The target is a putative isomerase from Acidobacteriaceae, possibly just one domain of it.

Target sequence: MTNLEALHVYRRYVETWKPISDAQRKSILSEVFDENVEYLVPEYVGGTSAAIEDMERFQKQYPGAHFDIENVSTHHAVALFKWVLILPEGKVTVKGHDCIRFSPAGKIESLLTFGPASPKS

Starting nanobody: QVQLVESGGRLVQTGGSLRLSCAASGDTLSIKSMGWFRQAPGKEREFVAAIRVLSESIYYADSVAGRFTISRDNAKNTVALQMNSLKPEDTAIYYCAAATKIRDVDEFDYWGQGTQVTVSS

The predicted pose of the binder on its target:
Amino acid sequence: MTNLEALHVYRRYVETWKPISDAQRKSILSEVFDENVEYLVPEYVGGTSAAIEDMERFQKQYPGAHFDIENVSTHHAVALFKWVLILPEGKVTVKGHDCIRFSPAGKIESLLTFGPASPKS
Amino acid sequence: QVQLVESGGRLVQTGGSLRLSCAASGDTLSIKSMGWFRQAPGKEREFVAAIRVLSESIYYADSVAGRFTISRDNAKNTVALQMNSLKPEDTAIYYCAAATKIRDVDEFDYWGQGTQVTVSS
Repeated sequence: MTNLEALHVYRRYVETWKPISDAQRKSILSEVFDENVEYLVPEYVGGTSAAIEDMERFQKQYPGAHFDIENVSTHHAVALFKWVLILPEGKVTVKGHDCIRFSPAGKIESLLTFGPASPKS
Repeated sequence: QVQLVESGGRLVQTGGSLRLSCAASGDTLSIKSMGWFRQAPGKEREFVAAIRVLSESIYYADSVAGRFTISRDNAKNTVALQMNSLKPEDTAIYYCAAATKIRDVDEFDYWGQGTQVTVSS
């Protein structure tokens, strides 16, 4: 797994945190998530439905916010991303990390988040 | 350390188009964001557009949204600004900018010398 291959998948995943339609979100997640994905973040444990619920809660709390990518590091089938939460006015708030394991097919089979669940905590 | 050199500024008529280019050199692998600012005579420098290197997110000032397009060539470490439907109020010195961290969308660390754009009636 190269940095560019991991970035391609992660950029698609990051789009699902934006205020897009439910159909668009599910379509992107079916492309990038393994069907048995492990989604493990500070406030949530589960699979695709847990991630969707987390994204919906985020959008209600921070309408128009999105995530930027500050760094990527890869080895074997694992990537560590440093993400940055951007408010709709363009202000940086908090930063955190996603540790991702990719399946042999190049899909996200586990995503573990370290950092604040809320940008204002 | 990053050096930025703009090119492409010239005189154009109202309604015309112009493409600016900016070449980065030096520690280009550390660049996380590139952008454009402008400064009209007697005014403060204002944000025009930015692009994030890893996320590929793009940001525009409201005054240019829909008329200007920012793009980046990863292989050449260049950023371009395509300016369409130009107006006399677009007359300014245009500055290329770069940042080595993800900061607020309009916050940058390195600046070019500027290139003059003049839009005549």

Residues are numbered sequentially along each chain, not by an antibody scheme. All structures and binding effects here, however plausible, are computed rather than measured.

The binder sits across the target strand running from His66 to Asn71. In CDR2, Arg52, Ser55 and Tyr59 converge on the target's Asp68, Leu54 nestles between that strand and a helix, and Glu56 pairs with the helix's Arg11. CDR3 reaches the target's Glu70, Val84 and the loop from Gly90 to Val92.

## Mutant 1: positions 59 and 102

Tyrosine 59 goes to methionine and isoleucine 102 to asparagine. Tyr59 hydrogen-bonds to the target's His66 and Asp68, while Ile102 rests on its Glu70 and Val84. The predicted outcome is a sharply destabilized complex.

No reliable pose emerges. Losing either the tyrosine hydroxyl or the isoleucine's nonpolar surface could be responsible.

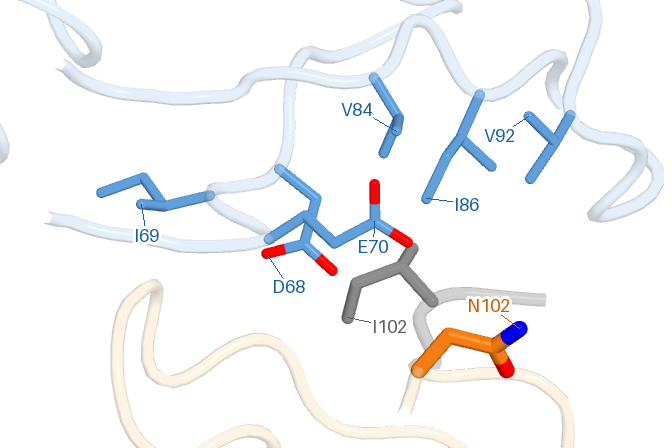
Isoleucine 102 to asparagine near Glu70 and Val84, with the old side chain gray, the new one orange and target residues blue. Each close-up shows one of several predicted models, with close polar atoms joined by dashes; the discussion ignores those that don't recur across predictions.

## Mutant 2: positions 32 and 55

Lysine 32 goes to arginine and serine 55 to tyrosine. Lys32, in CDR1, bonds to the target's Glu70 backbone, and Ser55 to its Asp68. In the model, these mutations render the binder much less sticky.

Arg32 keeps the backbone bond. Tyr55 leans on the target's Val14, Lys18 and Asp68 without the serine's bond, and the Tyr59 bond to Asp68 and Asp104 salt bridge to Lys91 also vanish. The ring may be too bulky here.

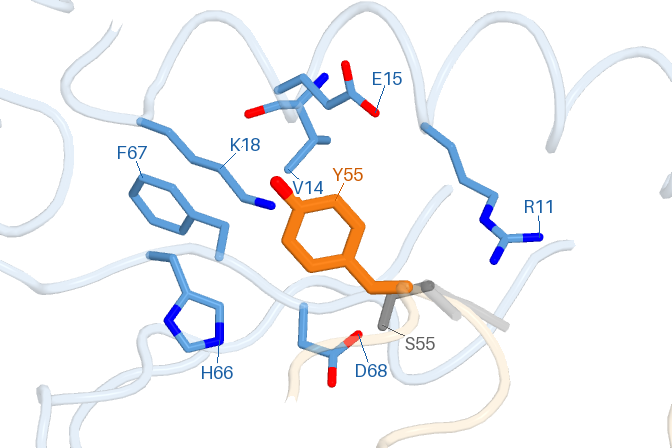
Serine 55 to tyrosine near the target's Val14, Lys18 and Asp68.

## Mutant 3: positions 57 and 103

Serine 57, which grazes the target's His66 and Asp68, goes to glutamate. Arginine 103, which brushes its Val92, goes to tyrosine. Assuming the binder acquires both, the complex is expected to be far less stable.

Glu57 pairs with the target's Lys18 but approaches its Glu15, so repulsion may offset the gain. Tyr103 finds no lasting partner, and neighboring Asp104 loses its salt bridge.

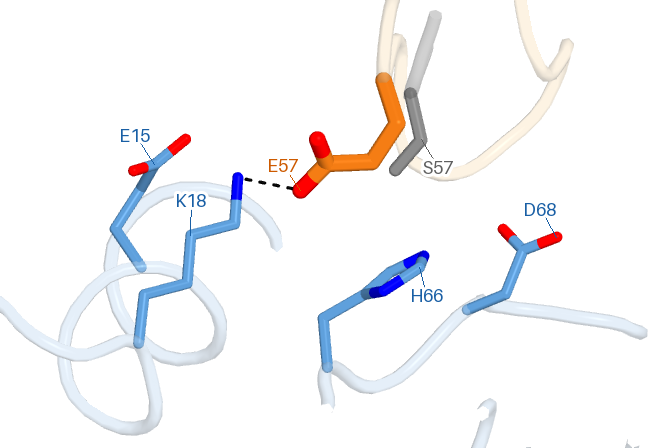
Serine 57 to glutamate near the target's Glu15, Lys18 and His66.

## Mutant 4: positions 54 and 57

Leucine 54 goes to proline and serine 57 to asparagine. Leu54 lies against the target's Leu7, Ile69, Glu70 and Asn71, whereas Ser57 makes only glancing contact. This variant shows greatly reduced predicted binding.

Pro54 no longer reaches Glu70 or Asn71. Asn57 bonds to the target's Phe67 backbone, but Tyr59 lets go of Asp68. Proline probably fills the leucine's space poorly.

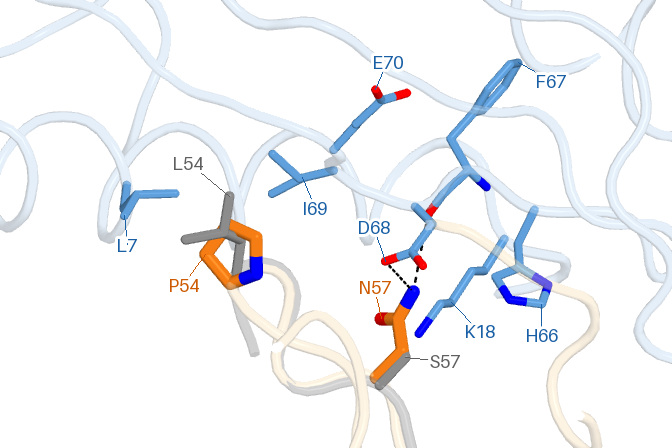
Leucine 54 to proline and serine 57 to asparagine, with the target's Leu7, Phe67 and Ile69.

## Mutant 5: positions 28 and 102

Threonine 28, which has no stable target contact, goes to valine, as does isoleucine 102, which covers the target's Glu70 and Val84. Taken together, they appear to strongly disfavor modeled binding.

The binder finds no dependable placement. Trimming Ile102 may loosen its fit, although an indirect effect of Val28 remains possible.

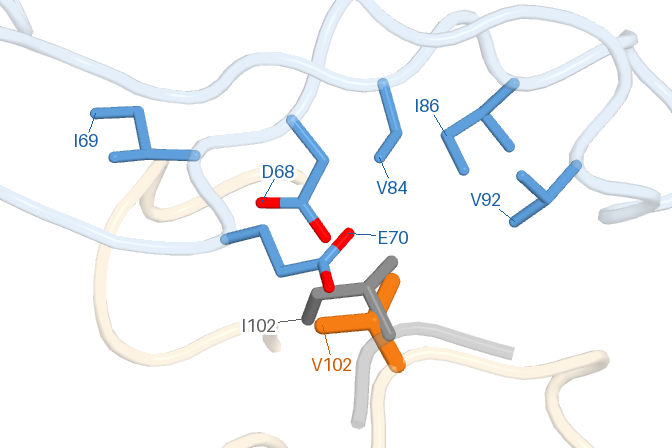
Isoleucine 102 to valine near the target's Glu70 and Val84.

## Mutant 6: positions 52 and 104

What is modeled here is arginine 52 to lysine with aspartate 104 to tryptophan. The original residues form salt bridges with the target's Asp68 and Lys91, respectively. The pair is predicted to impair binding severely.

The pose is uncertain. Lysine preserves its position's charge, but tryptophan cannot form the Lys91 salt bridge, making it the likelier cause.

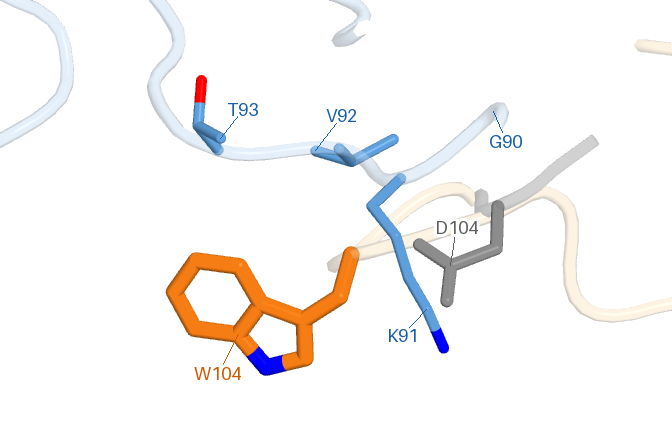
Aspartate 104 to tryptophan, laid onto the earlier design's pose near the target's Lys91 and Val92.

## Mutant 7: positions 32 and 102

Lysine 32 goes to alanine and isoleucine 102 to leucine. Both original residues touch the target's Glu70. The computed outcome is a less stable complex.

Ala32 loses contact. Leu102 retains Glu70 and Val84, reaches the target's Asp68 and adds a backbone bond to its Lys95. The lost lysine bond or leucine's different branching may outweigh these gains.

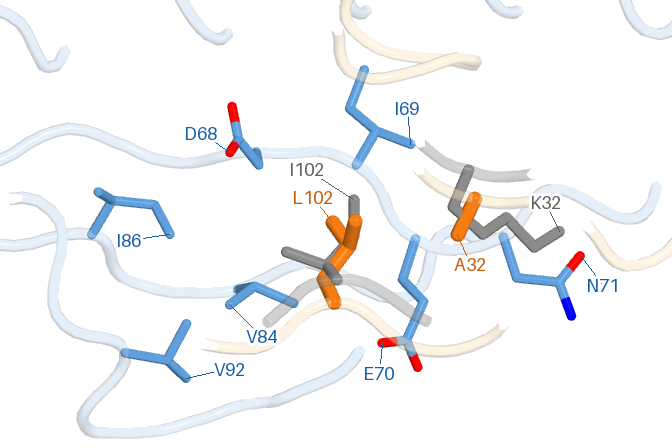
Isoleucine 102 to leucine and lysine 32 to alanine, around the target's Glu70 and Val84.

## Mutant 8: positions 55 and 59

Serine 55 goes to glycine and tyrosine 59 to tryptophan. Both original residues hydrogen-bond to the target's Asp68. The mutations leave the modeled binder far less sticky.

No convincing pose forms, plausibly because two hydroxyls serving the same carboxylate disappear at once.

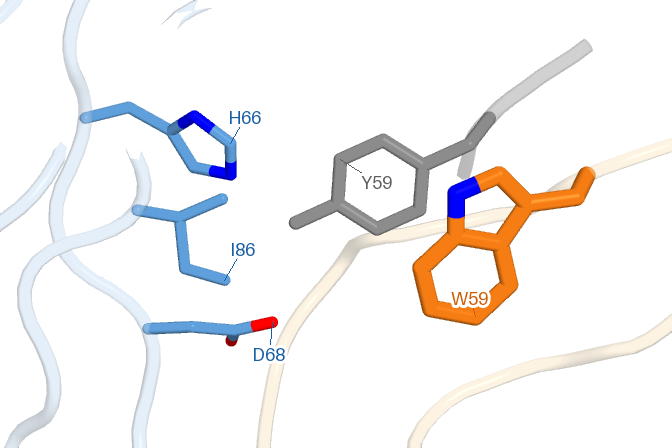
Tyrosine 59 to tryptophan near the target's His66 and Asp68.

## Mutant 9: positions 57 and 101

Serine 57 goes to arginine and lysine 101 to glutamate. Ser57 skims the target's His66 and Asp68, and Lys101 its Glu70. With both mutations, the complex is expected to be more stable.

Arg57 forms a salt bridge with the target's Glu15, rests on His66 and bonds to the Phe67 backbone. These gains probably outweigh its closeness to the positive Lys18 and the loss of Tyr59's bond to Asp68. Glu101 sits near the like-charged Glu70, so its contacts suggest no benefit. Both mutations enter the running best.

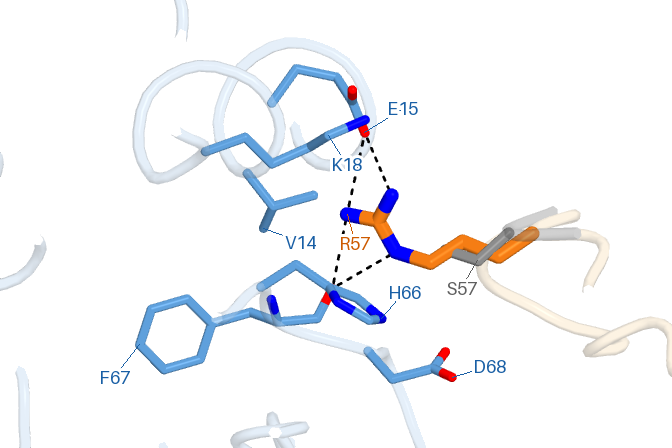
Serine 57 to arginine near the target's Glu15, Lys18, His66 and Phe67.

## Mutant 10: positions 32 and 103

Lysine 32, bonded to the target's Glu70 backbone, goes to aspartate. Arginine 103, grazing its Ile86 and Val92, goes to tryptophan. Predicted binding falls far below that of the running best.

The placement is unreliable. Asp32 may repel Glu70, or Trp103 may be hard to accommodate.

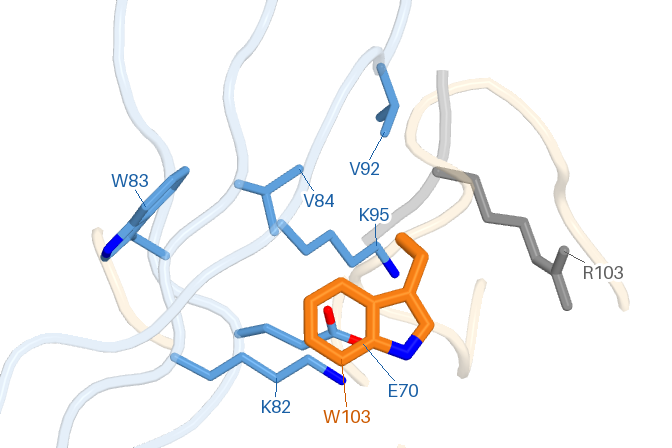
Arginine 103 to tryptophan, laid onto the earlier design's pose near the target's Val84, Val92 and Lys95.

## Mutant 11: positions 52 and 103

Arginine 52, salt-bridged to the target's Asp68, goes to asparagine. Arginine 103, still at the fringe, goes to lysine. Together they appear to favor binding in the prediction.

Asn52 hydrogen-bonds to the target's Asp68 and Ile69 backbone, while Lys103 only brushes its Val92. Tyr59 regains Asp68 and Leu54 reaches the target's Val72, although Lys32 and Leu54 lose their hold on Glu70. The compact amide may let CDR2 settle better against the strand. Both mutations join the running best.

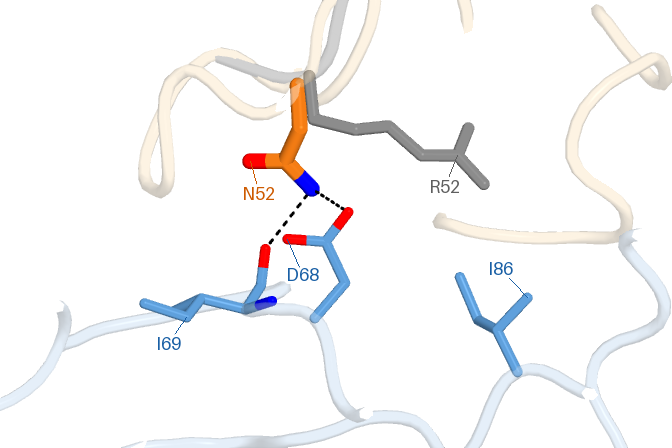
Arginine 52 to asparagine near the target's Asp68 and Ile69.

## Mutant 12: positions 55 and 102

Modeled here are serine 55 to glycine and isoleucine 102 to leucine. Ser55 bonds to the target's Asp68, and Ile102 lies on its Glu70 and Val84. Predicted binding is heavily impaired.

Leu102 keeps the isoleucine's contacts and Lys32 recovers its bond, but Gly55 scarcely meets the target. Asn52 also loses Ile69 and Leu54 loses Val72, suggesting that the serine helps seat CDR2.

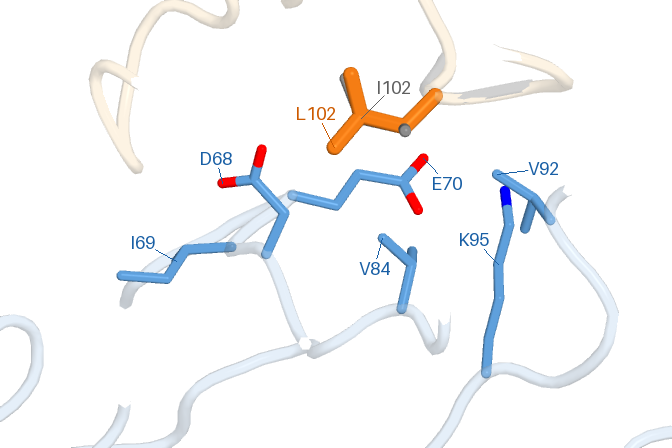
Isoleucine 102 to leucine near the target's Asp68, Glu70, Val84 and Lys95.

## Mutant 13: positions 52 and 57

Asparagine 52 goes to aspartate and arginine 57 to lysine. Asn52 bonds to the target's Asp68 and Ile69, and Arg57 to its Glu15 and Phe67. The computed outcome is a large loss of stability.

No trustworthy pose results. Asp52 would face another carboxylate without the amide's hydrogen-bond donor, and lysine may struggle to span arginine's two partners.

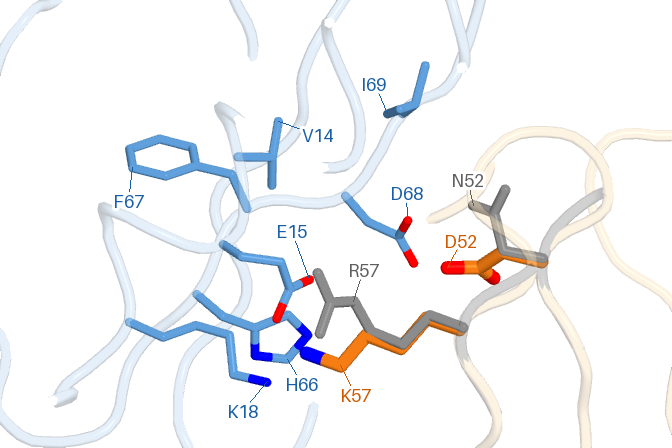
Arginine 57 to lysine and asparagine 52 to aspartate, laid onto the earlier design's pose near the target's Glu15, Phe67 and Asp68.

## Mutant 14: positions 52 and 102

Asparagine 52, bonded to the target's Asp68, goes to aspartate. Isoleucine 102, whose backbone bonds to the target's Glu70 and Lys95, goes to proline. The pair renders the binder much less sticky in the model.

The pose is unresolved. Besides possible repulsion at Asp68, proline lacks a backbone NH and could distort CDR3.

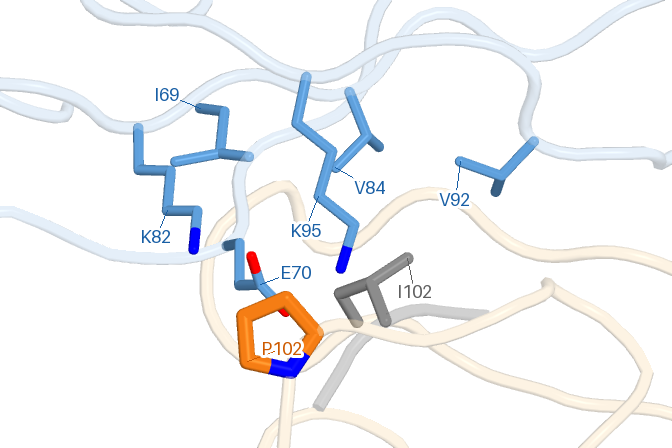
Isoleucine 102 to proline, laid onto the earlier design's pose near the target's Glu70, Val84 and Lys95.

## Mutant 15: positions 32 and 54

Lysine 32, now only grazing the target's Glu70 and Asn71, goes to histidine. Leucine 54, nestled against its Leu7, Ile69, Asn71 and Val72, goes to proline. Assuming the binder acquires both, the complex is predicted to be far less stable.

No credible pose appears. As in mutant 4, losing the leucine's packing is a plausible cause.

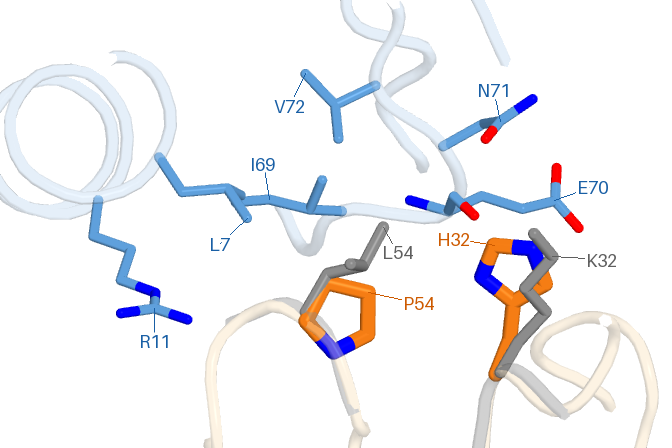
Leucine 54 to proline and lysine 32 to histidine, laid onto the earlier design's pose near the target's Leu7, Ile69 and Asn71.

## The final design

Mutant 11 is the overall best, with a confidently modeled interface and far better predicted binding than the start. It carries arginine 52 to asparagine, serine 57 to arginine, lysine 101 to glutamate and arginine 103 to lysine.

Final sequence: QVQLVESGGRLVQTGGSLRLSCAASGDTLSIKSMGWFRQAPGKEREFVAAINVLSERIYYADSVAGRFTISRDNAKNTVALQMNSLKPEDTAIYYCAAATEIKDVDEFDYWGQGTQVTVSS

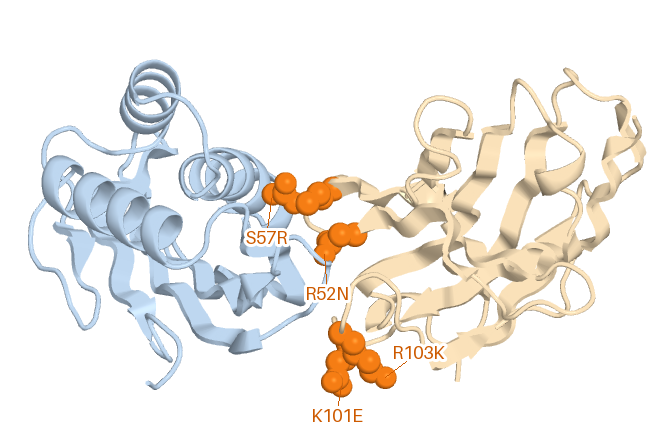
The final complex, with the target pale blue, the binder pale orange and side chains that differ from the start as orange spheres.

## What this target wants

Mutations come in pairs throughout, so individual preferences remain inferences. The predictions favor neutral hydrogen-bond donors around the target's Asp68, supplied by the binder's Asn52, Ser55 and Tyr59. They favor nonpolar side chains at two spots: Leu54 against the target's Leu7, Ile69 and Val72, and Ile102 against its Val84. Complementary charges surround this center, with the binder's Glu56, Arg57 and Asp104 meeting the target's Arg11, Glu15 and Lys91, respectively. Binder Val105 adds a backbone bond to the target's Gly90.

The predictions argue against acids at binder positions 32, 52 and 57, proline at 54 or 102, and large aromatics at 55, 103 or 104. Every mutant that replaces Ser55, Tyr59 or Ile102 also fares worse in the model, even when the replacement is chemically similar.